Nanobody mutations at the C-terminal end of a HAD family hydrolase

An isoleucine two residues from the end of the chain marks the binding site on this target, a HAD family hydrolase from Euryarchaeota. It lies on a short helix, flanked by a loop and a second helix rich in charged residues.

Target: MRPAIFFDLTHTLLEKVNGQYYLYSDALETLKALRERGYRLGVISNLSEEVTVDEVHSFLEECRIASFIDPHLIVLSSEHPENIKKPDKRIFDRALEKSGLVKAENKAIFVTEEHEHILAARSYGWRAILKRNWGECQPEDGECVLSLTGLLILL

Starting nanobody: QVQLQESGGGLVQAGGSLRLSCAASGTIGSIINMGWYRQAPGKEREFVAAITEGGSPDYADSVKGRFTISRDNAKNTVYLQMNSLKPEDTAVYYCAVGVRHRGTGLAQLYWGQGTQVTVSS

The two are predicted to dock like this:
Amino acid sequence: MRPAIFFDLTHTLLEKVNGQYYLYSDALETLKALRERGYRLGVISNLSEEVTVDEVHSFLEECRIASFIDPHLIVLSSEHPENIKKPDKRIFDRALEKSGLVKAENKAIFVTEEHEHILAARSYGWRAILKRNWGECQPEDGECVLSLTGLLILL
Amino acid sequence: QVQLQESGGGLVQAGGSLRLSCAASGTIGSIINMGWYRQAPGKEREFVAAITEGGSPDYADSVKGRFTISRDNAKNTVYLQMNSLKPEDTAVYYCAVGVRHRGTGLAQLYWGQGTQVTVSS
Repeated sequence: MRPAIFFDLTHTLLEKVNGQYYLYSDALETLKALRERGYRLGVISNLSEEVTVDEVHSFLEECRIASFIDPHLIVLSSEHPENIKKPDKRIFDRALEKSGLVKAENKAIFVTEEHEHILAARSYGWRAILKRNWGECQPEDGECVLSLTGLLILL
Repeated sequence: QVQLQESGGGLVQAGGSLRLSCAASGTIGSIINMGWYRQAPGKEREFVAAITEGGSPDYADSVKGRFTISRDNAKNTVYLQMNSLKPEDTAVYYCAVGVRHRGTGLAQLYWGQGTQVTVSS
């Protein structure tokens, strides 16, 4: 099974400015390059209960990255009746199930700016890479990048 | 401690060529991928190119067809051949190297000090 990389949306692939979402300037080239390296690309996002996978996919089309994201690997908190959110293990287990993986090990990678979610994902056996939007990577961060293109140096 | 030594920058006329080099030493692990970024005055640092351990390259759209990244794994050195240079290529160029640490197994990104490239019209 080819390895999968799951991205958080807000503050990872997207930034919200004045109520609108914009792609980070390096997201498109990063996703394209990772796809060309053979990674499956997905999303794990905490969203309001009313947001559907189809709506997220349509939004990714508007951002011009939908062709790089596997729609079967879009994992939303709103999909579960109980609104299961990161850092709850169950949303990560759903991502594994959708990707056909039994264990994360070296085949499931999570990328987010949220420190709590990084620590949780690692405790569940995932490889997790912290994206810092400010400052420098620290030794205690573990695997860390300052921009999405940094993934092209680490993966 | 990883040390990165960059060279090859300088002043060149538009249409000219330069070759950048970056040698990595002082290993605390194995080198993964290597790459180049650049930062022009008043702009954010931007990705230029990367090359995997196996030699597969990736390029920013603005440099495709003009720049070629390569690496010599025996020397732990990455190169950037820059042809058909334009004034907008003027920037400080930074080497970026991924290293998987022996003790932790974690990959860390290391940066060079930068080398100036100036393309005059």

Both chains are numbered sequentially, without an antibody numbering scheme. All structures are computed, and each mutation's effect is inferred from the modelled interface, not measured.

Initially, nanobody Asn33, Ala96 and Leu109 surround that isoleucine, target Ile153, while framework Tyr37 and Phe47 meet target Thr149. Each step mutates the template, meaning the best nanobody so far.

Step 1. What does p.Gly35Ala/p.Ala96Leu/p.Leu109Arg do in CDR1 and CDR3? Prediction: The variant is a far poorer predicted binder, and the template stays. All three positions lay against or near target Ile153, and no reliable pose now emerges. Added bulk and a charge probably suit this nonpolar spot badly, though no single mutation can be blamed.

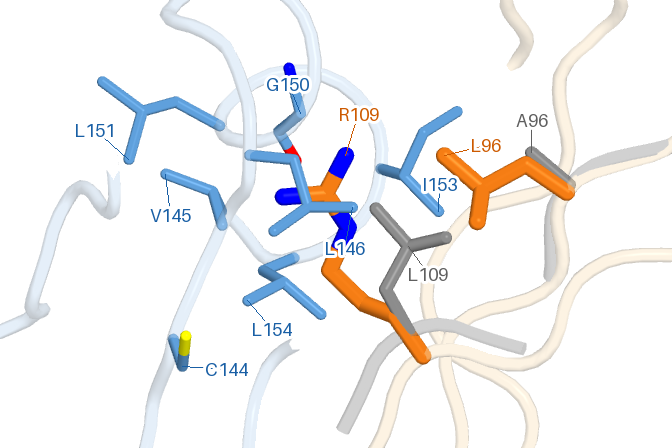
The p.Leu109Arg/p.Ala96Leu variant overlaid on the template near target Gly150, Ile153 and Leu154, with old side chains gray, new ones orange and target residues blue. The close-ups each come from a single predicted structure, whose polar contacts are dashed; some don't hold up in repeat predictions, and the text doesn't count them.

Step 2. How does p.Asp58Tyr/p.Leu109Ile fare, in CDR2 and CDR3? Prediction: The modelled interface improves greatly, and this becomes the template. Asp58 formed a salt bridge with target Arg37 but sat near the like-charged Glu36. Tyr58 instead hydrogen-bonds to the target's Glu29 backbone and rests against its Ala33 and Leu152. Ile109 extends its contact from target Ile153 to Gly150 and Leu154. Relieved repulsion and broader packing may both contribute.

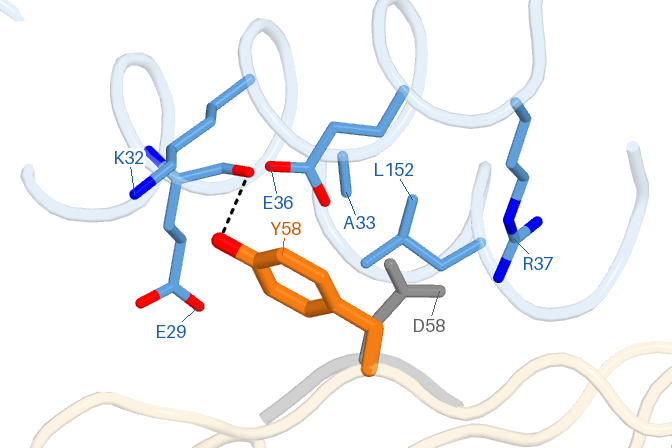
Mutation p.Asp58Tyr beside target Glu29, Ala33, Glu36, Arg37 and Leu152.

Step 3. What follows from p.Met34Ala/p.Ile109Leu, in CDR1 and CDR3? Prediction: The modelled interface deteriorates sharply, so both are dropped. The contacts do not explain why: position 34 still grazes target Ile153, and Leu109 keeps the partners of Ile109. Residue 34 usually points into a nanobody's core, so shortening it might disturb the fold.

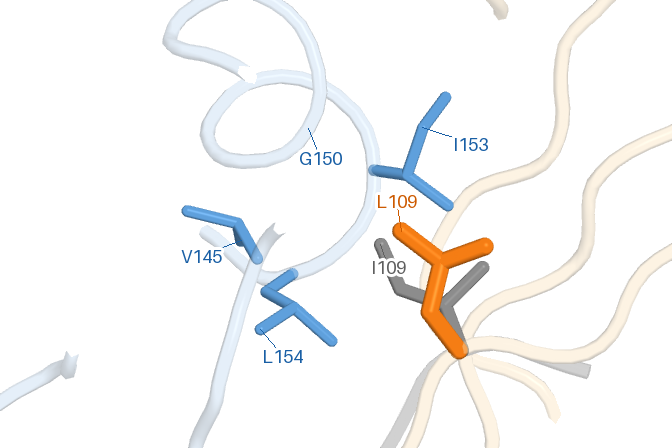
Mutation p.Ile109Leu beside target Val145, Gly150, Ile153 and Leu154.

Step 4. Does p.Ile32Arg/p.Arg100Tyr, in CDR1 and CDR3, make a difference? Prediction: Predicted binding is about the same, and the template stands. Ile32 only brushed target Ile153 and Leu154, while Arg100 lay near the like-charged target Arg127. Neither replacement holds a steady contact, suggesting that both positions are peripheral.

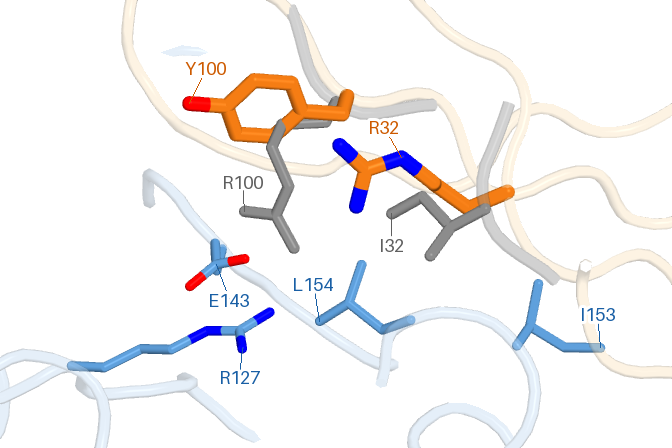
Mutations p.Arg100Tyr/p.Ile32Arg near target Arg127, Glu143, Ile153 and Leu154.

Step 5. What happens with p.Ile32Leu/p.Gly35Trp in CDR1? Prediction: This is a much poorer predicted binder and is set aside. Both original residues lightly touched target Ile153, and the variant finds no dependable pose. Since position 32 accepted arginine, the likelier cause is tryptophan crowding the space that glycine left open.

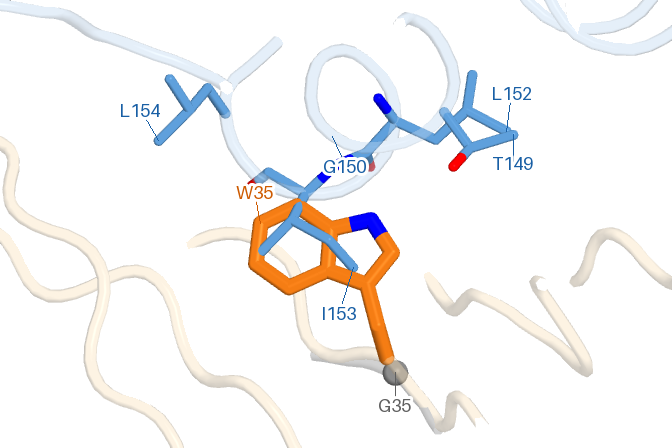
The p.Gly35Trp variant overlaid on the template near target Thr149, Gly150 and Ile153.

Step 6. How does p.Asn33Tyr/p.Thr52Ile affect CDR1 and CDR2? Prediction: The modelled interface deteriorates severely, leaving the template in place. Asn33 hydrogen-bonded to the backbone of target Leu152 and Leu155, and Thr52 leaned on target Arg37. The variant's placement is uncertain. A small amide suits exposed backbone at a helix end, and a tyrosine ring may be unable to substitute.

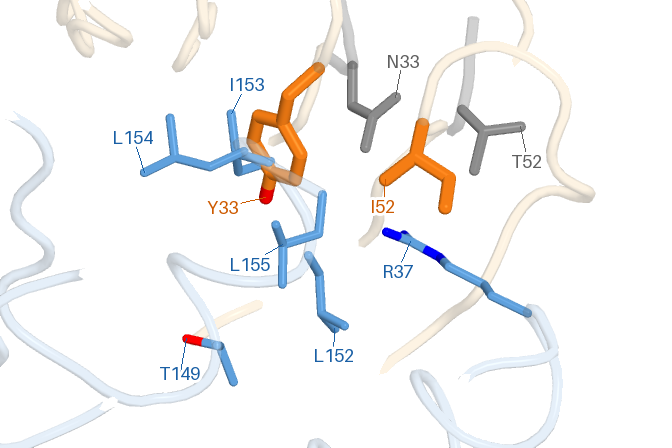
The p.Asn33Tyr/p.Thr52Ile variant overlaid on the template near target Arg37, Leu152 and Leu155.

Step 7. What comes of p.Tyr58Thr/p.Gln108Pro, in CDR2 and CDR3? Prediction: A poorer predicted binder results and is not kept. Thr58 loses tyrosine's hydrogen bond to target Glu29 and only skims Ala33 and Leu152. Pro108, like glutamine, hardly touches the target, but neighbouring Leu106 and Ala107 lose their hold on target Glu143. Shorter reach and a constrained loop are both plausible causes.

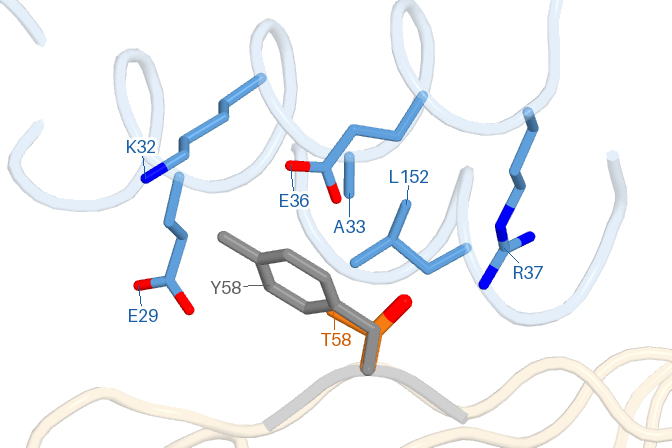
Mutation p.Tyr58Thr beside target Glu29, Ala33, Arg37 and Leu152.

Step 8. How does p.Asn33Leu/p.Tyr58Met fare, in CDR1 and CDR2? Prediction: The modelled interface deteriorates greatly, and the template is retained. The nanobody shifts to another pose, with Leu33 against target Val17 and Tyr22, and Met58 against target Asn18. Neither side chain can make its predecessor's hydrogen bonds, which may have fixed the original placement.

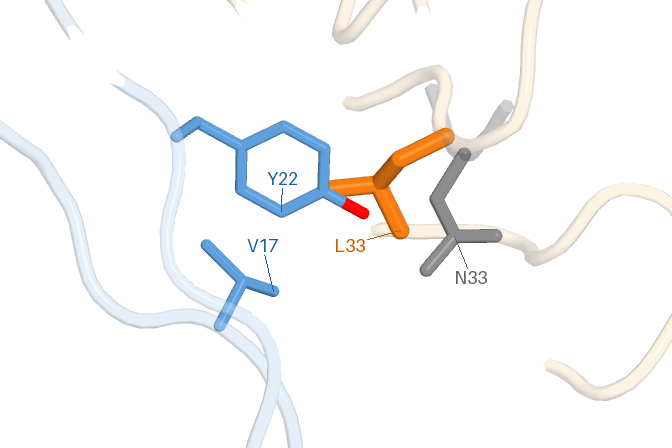
Mutation p.Asn33Leu near target Val17 and Tyr22, with variant and template superimposed.

Step 9. What does p.Ala50Tyr/p.Ala107His do in CDR2 and CDR3? Prediction: It gives a poorer predicted binder, which is discarded. Tyr50 turns light contact with target Arg37, Leu152 and Ile153 into packing, and hydrogen-bonds to Arg37. His107 keeps the backbone bond to target Glu143 and adds bonds to Arg127 and Leu154. However, nanobody Thr52 loses target Arg37, and Tyr58 loses target Glu29 and Leu152. The new bulk may displace more valuable contacts.

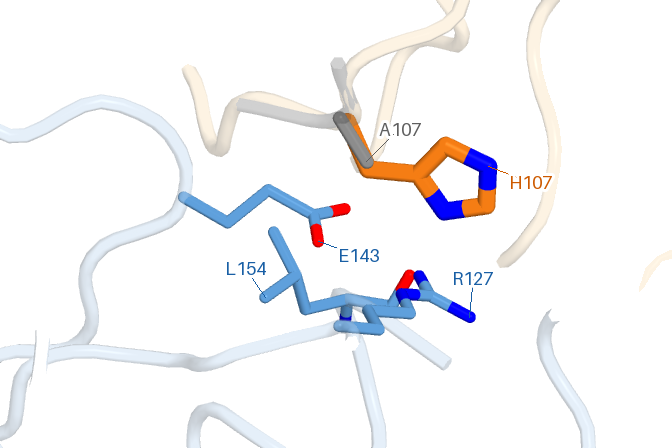
Mutation p.Ala107His beside target Arg127, Glu143 and Leu154.

Step 10. What follows from p.Asn33Ile/p.Val97Tyr/p.Gly98Met, in CDR1 and CDR3? Prediction: The variant is a far poorer predicted binder and goes no further. The three positions leave target Ile153 as the pose changes: Met98 lies on target Val17 and Tyr22, Ile33 grazes them, and Tyr97 has no stable partner. Losing asparagine's hydrogen bonds is one possible reason.

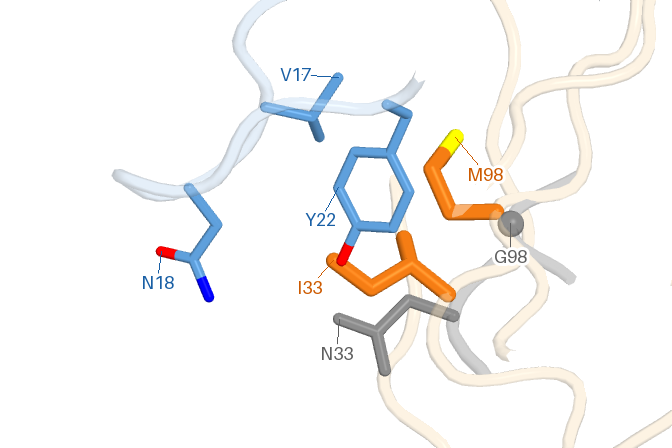
Mutations p.Asn33Ile/p.Gly98Met near target Val17, Asn18 and Tyr22, with variant and template superimposed.

Step 11. How does CDR3 respond to p.Gly103Ser/p.Ala107Thr/p.Gln108Tyr? Prediction: The modelled interface improves, and all three enter the template. Thr107 preserves the backbone bond to target Glu143 and adds packing on Leu154, plausibly through its methyl group. Tyr108 reaches target Gly142, whereas glutamine only brushed Leu154. Position 103 stays out of steady contact, and nanobody Asn33 gains a bond to the target's Ile153 backbone. The credit cannot be divided.

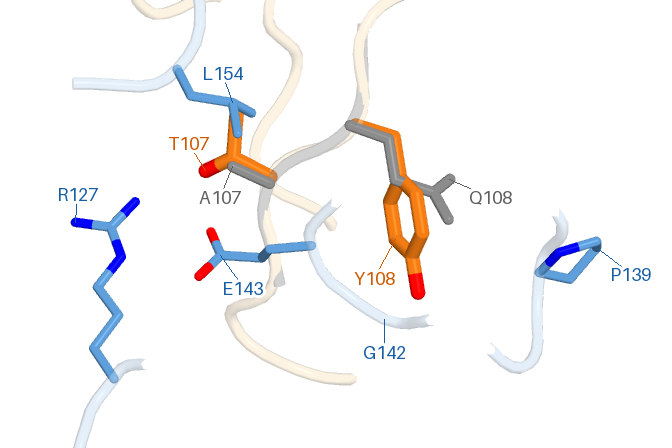
Mutations p.Ala107Thr/p.Gln108Tyr beside target Gly142, Glu143 and Leu154.

Step 12. What happens with p.Asn33Trp/p.Tyr58Phe/p.Ile109Phe, spanning all three CDRs? Prediction: The modelled interface deteriorates, so the template stays. Trp33 and Phe109 abandon target Ile153 for a different pose on Val17 and Tyr22. Phe58, lacking the hydroxyl, has no lasting contact. The larger rings at 33 and 109 may not fit the original site.

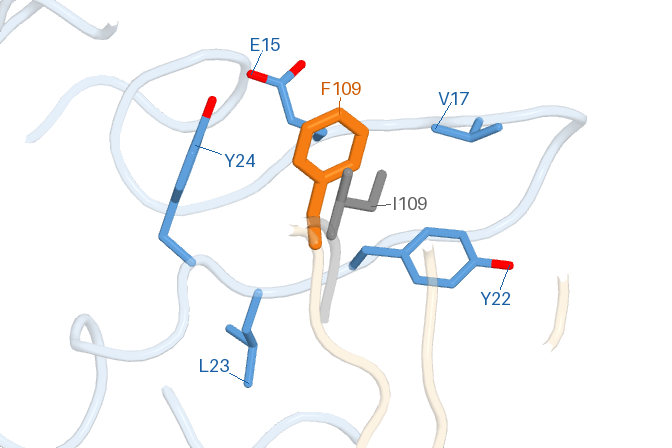
Mutation p.Ile109Phe near target Glu15, Val17, Tyr22 and Leu23, with variant and template superimposed.

Step 13. Does p.Ile32Arg/p.Ser56Arg, in CDR1 and CDR2, make a difference? Prediction: The modelled interface is essentially level, and neither is adopted. Arg32 again makes no steady contact. Arg56 forms a salt bridge and a backbone-directed hydrogen bond with target Glu36, where serine had no partner. Meanwhile, nanobody Thr52 loses target Arg37 and Asn33 loses its bond to target Ile153, perhaps offsetting any gain.

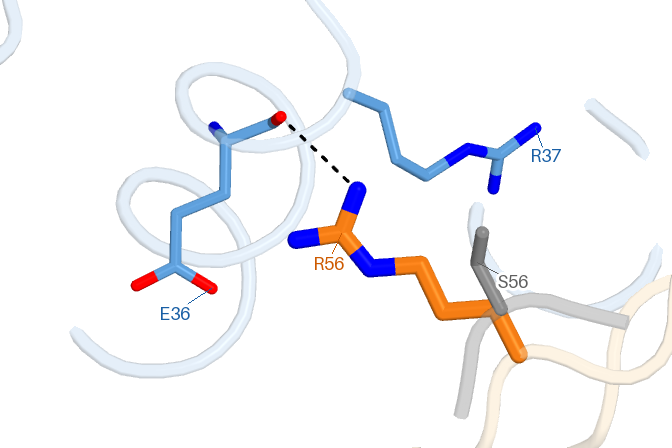
Mutation p.Ser56Arg beside target Glu36 and Arg37.

Step 14. What comes of p.His101Asp/p.Tyr108His in CDR3? Prediction: This is a better predicted binder and becomes the template. The contacts offer little explanation. Position 101 has no steady partner before or after, and His108 touches target Gly142 more lightly than tyrosine did. Nanobody Leu106 now packs there, while Asn33 loses its bond to target Ile153.

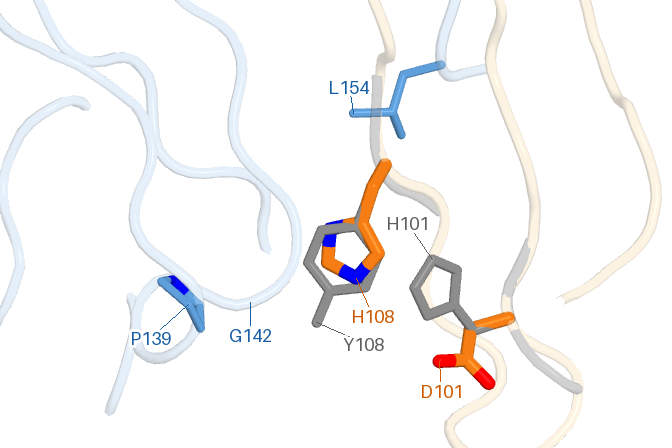
Mutations p.Tyr108His/p.His101Asp near target Pro139, Gly142 and Leu154.

Step 15. How does p.Asn33Phe/p.Val97Thr/p.Thr107Ser fare, in CDR1 and CDR3? Prediction: The modelled interface deteriorates steeply, and the variant is dropped. In an altered pose, Phe33 and Ser107 trade the target's C-terminal region for the patch around Tyr22, and Thr97 loses its light touch on target Ile153. Once more, a missing amide at 33 may let the nanobody slip.

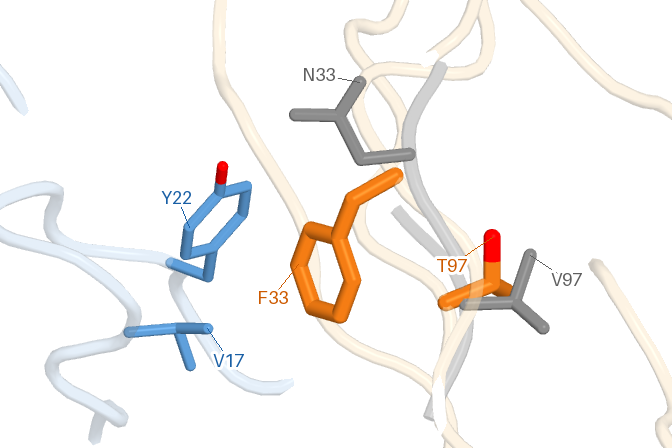
Mutations p.Asn33Phe/p.Val97Thr near target Val17 and Tyr22, with variant and template superimposed.

Step 16. What does p.Ala96Phe/p.Thr107His do in CDR3? Prediction: It makes a poorer predicted binder, and the template holds. The pose changes, taking position 96 from target Ile153 to Val17, and position 107 from target Glu143 and Leu154 to Gln20 and Tyr22. His107 was compatible with the original site in step 9, so crowding by Phe96 seems the likelier cause of the move.

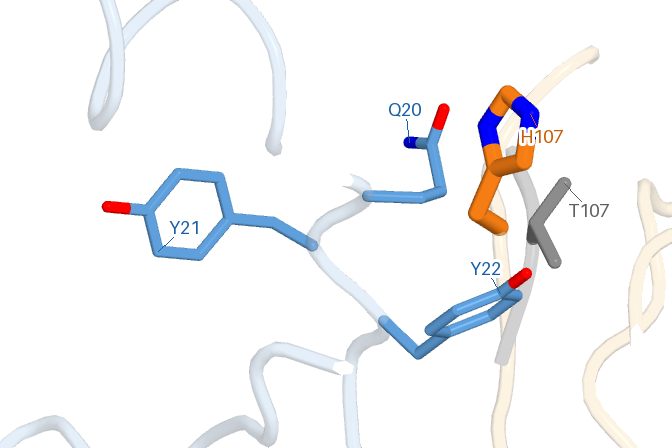
Mutation p.Thr107His near target Gln20, Tyr21 and Tyr22, with variant and template superimposed.

The best design comes from step 14 and carries p.Asp58Tyr/p.His101Asp/p.Gly103Ser/p.Ala107Thr/p.Gln108His/p.Leu109Ile. It is a far better predicted binder than the starting nanobody, with a confidently modelled interface.

Final nanobody: QVQLQESGGGLVQAGGSLRLSCAASGTIGSIINMGWYRQAPGKEREFVAAITEGGSPYYADSVKGRFTISRDNAKNTVYLQMNSLKPEDTAVYYCAVGVRDRSTGLTHIYWGQGTQVTVSS

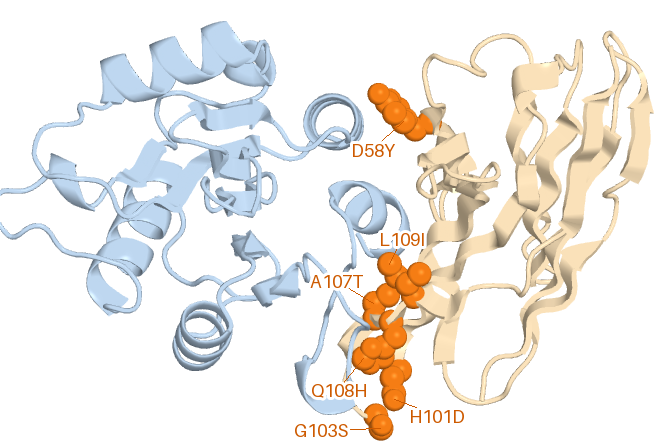
The final complex, with the target pale blue, the nanobody pale orange and side chains differing from the start as orange spheres.

The predictions favor a close fit around target Ile153: a small Ala96, a branched nonpolar Ile109, and Asn33 hydrogen-bonding to the target's Leu152 backbone. Framework Tyr37 and Phe47, never varied, cover target Thr149. In CDR2, they favor Tyr58, long enough to span target Ala33 and bond to the Glu29 backbone, with Thr52 against target Arg37. In CDR3, Leu106 and a compact Thr107 hold the target's Gly142, Glu143 and Leu154.

They disfavor variants that replace Asn33 with hydrophobic or aromatic residues, enlarge Gly35 or Ala96, or give up Tyr58 or Ile109, although each such mutation came with others. Extra polar contacts at the rim brought no predicted gain when existing contacts were lost, and every pose that moved to target Val17 and Tyr22 was a poorer one.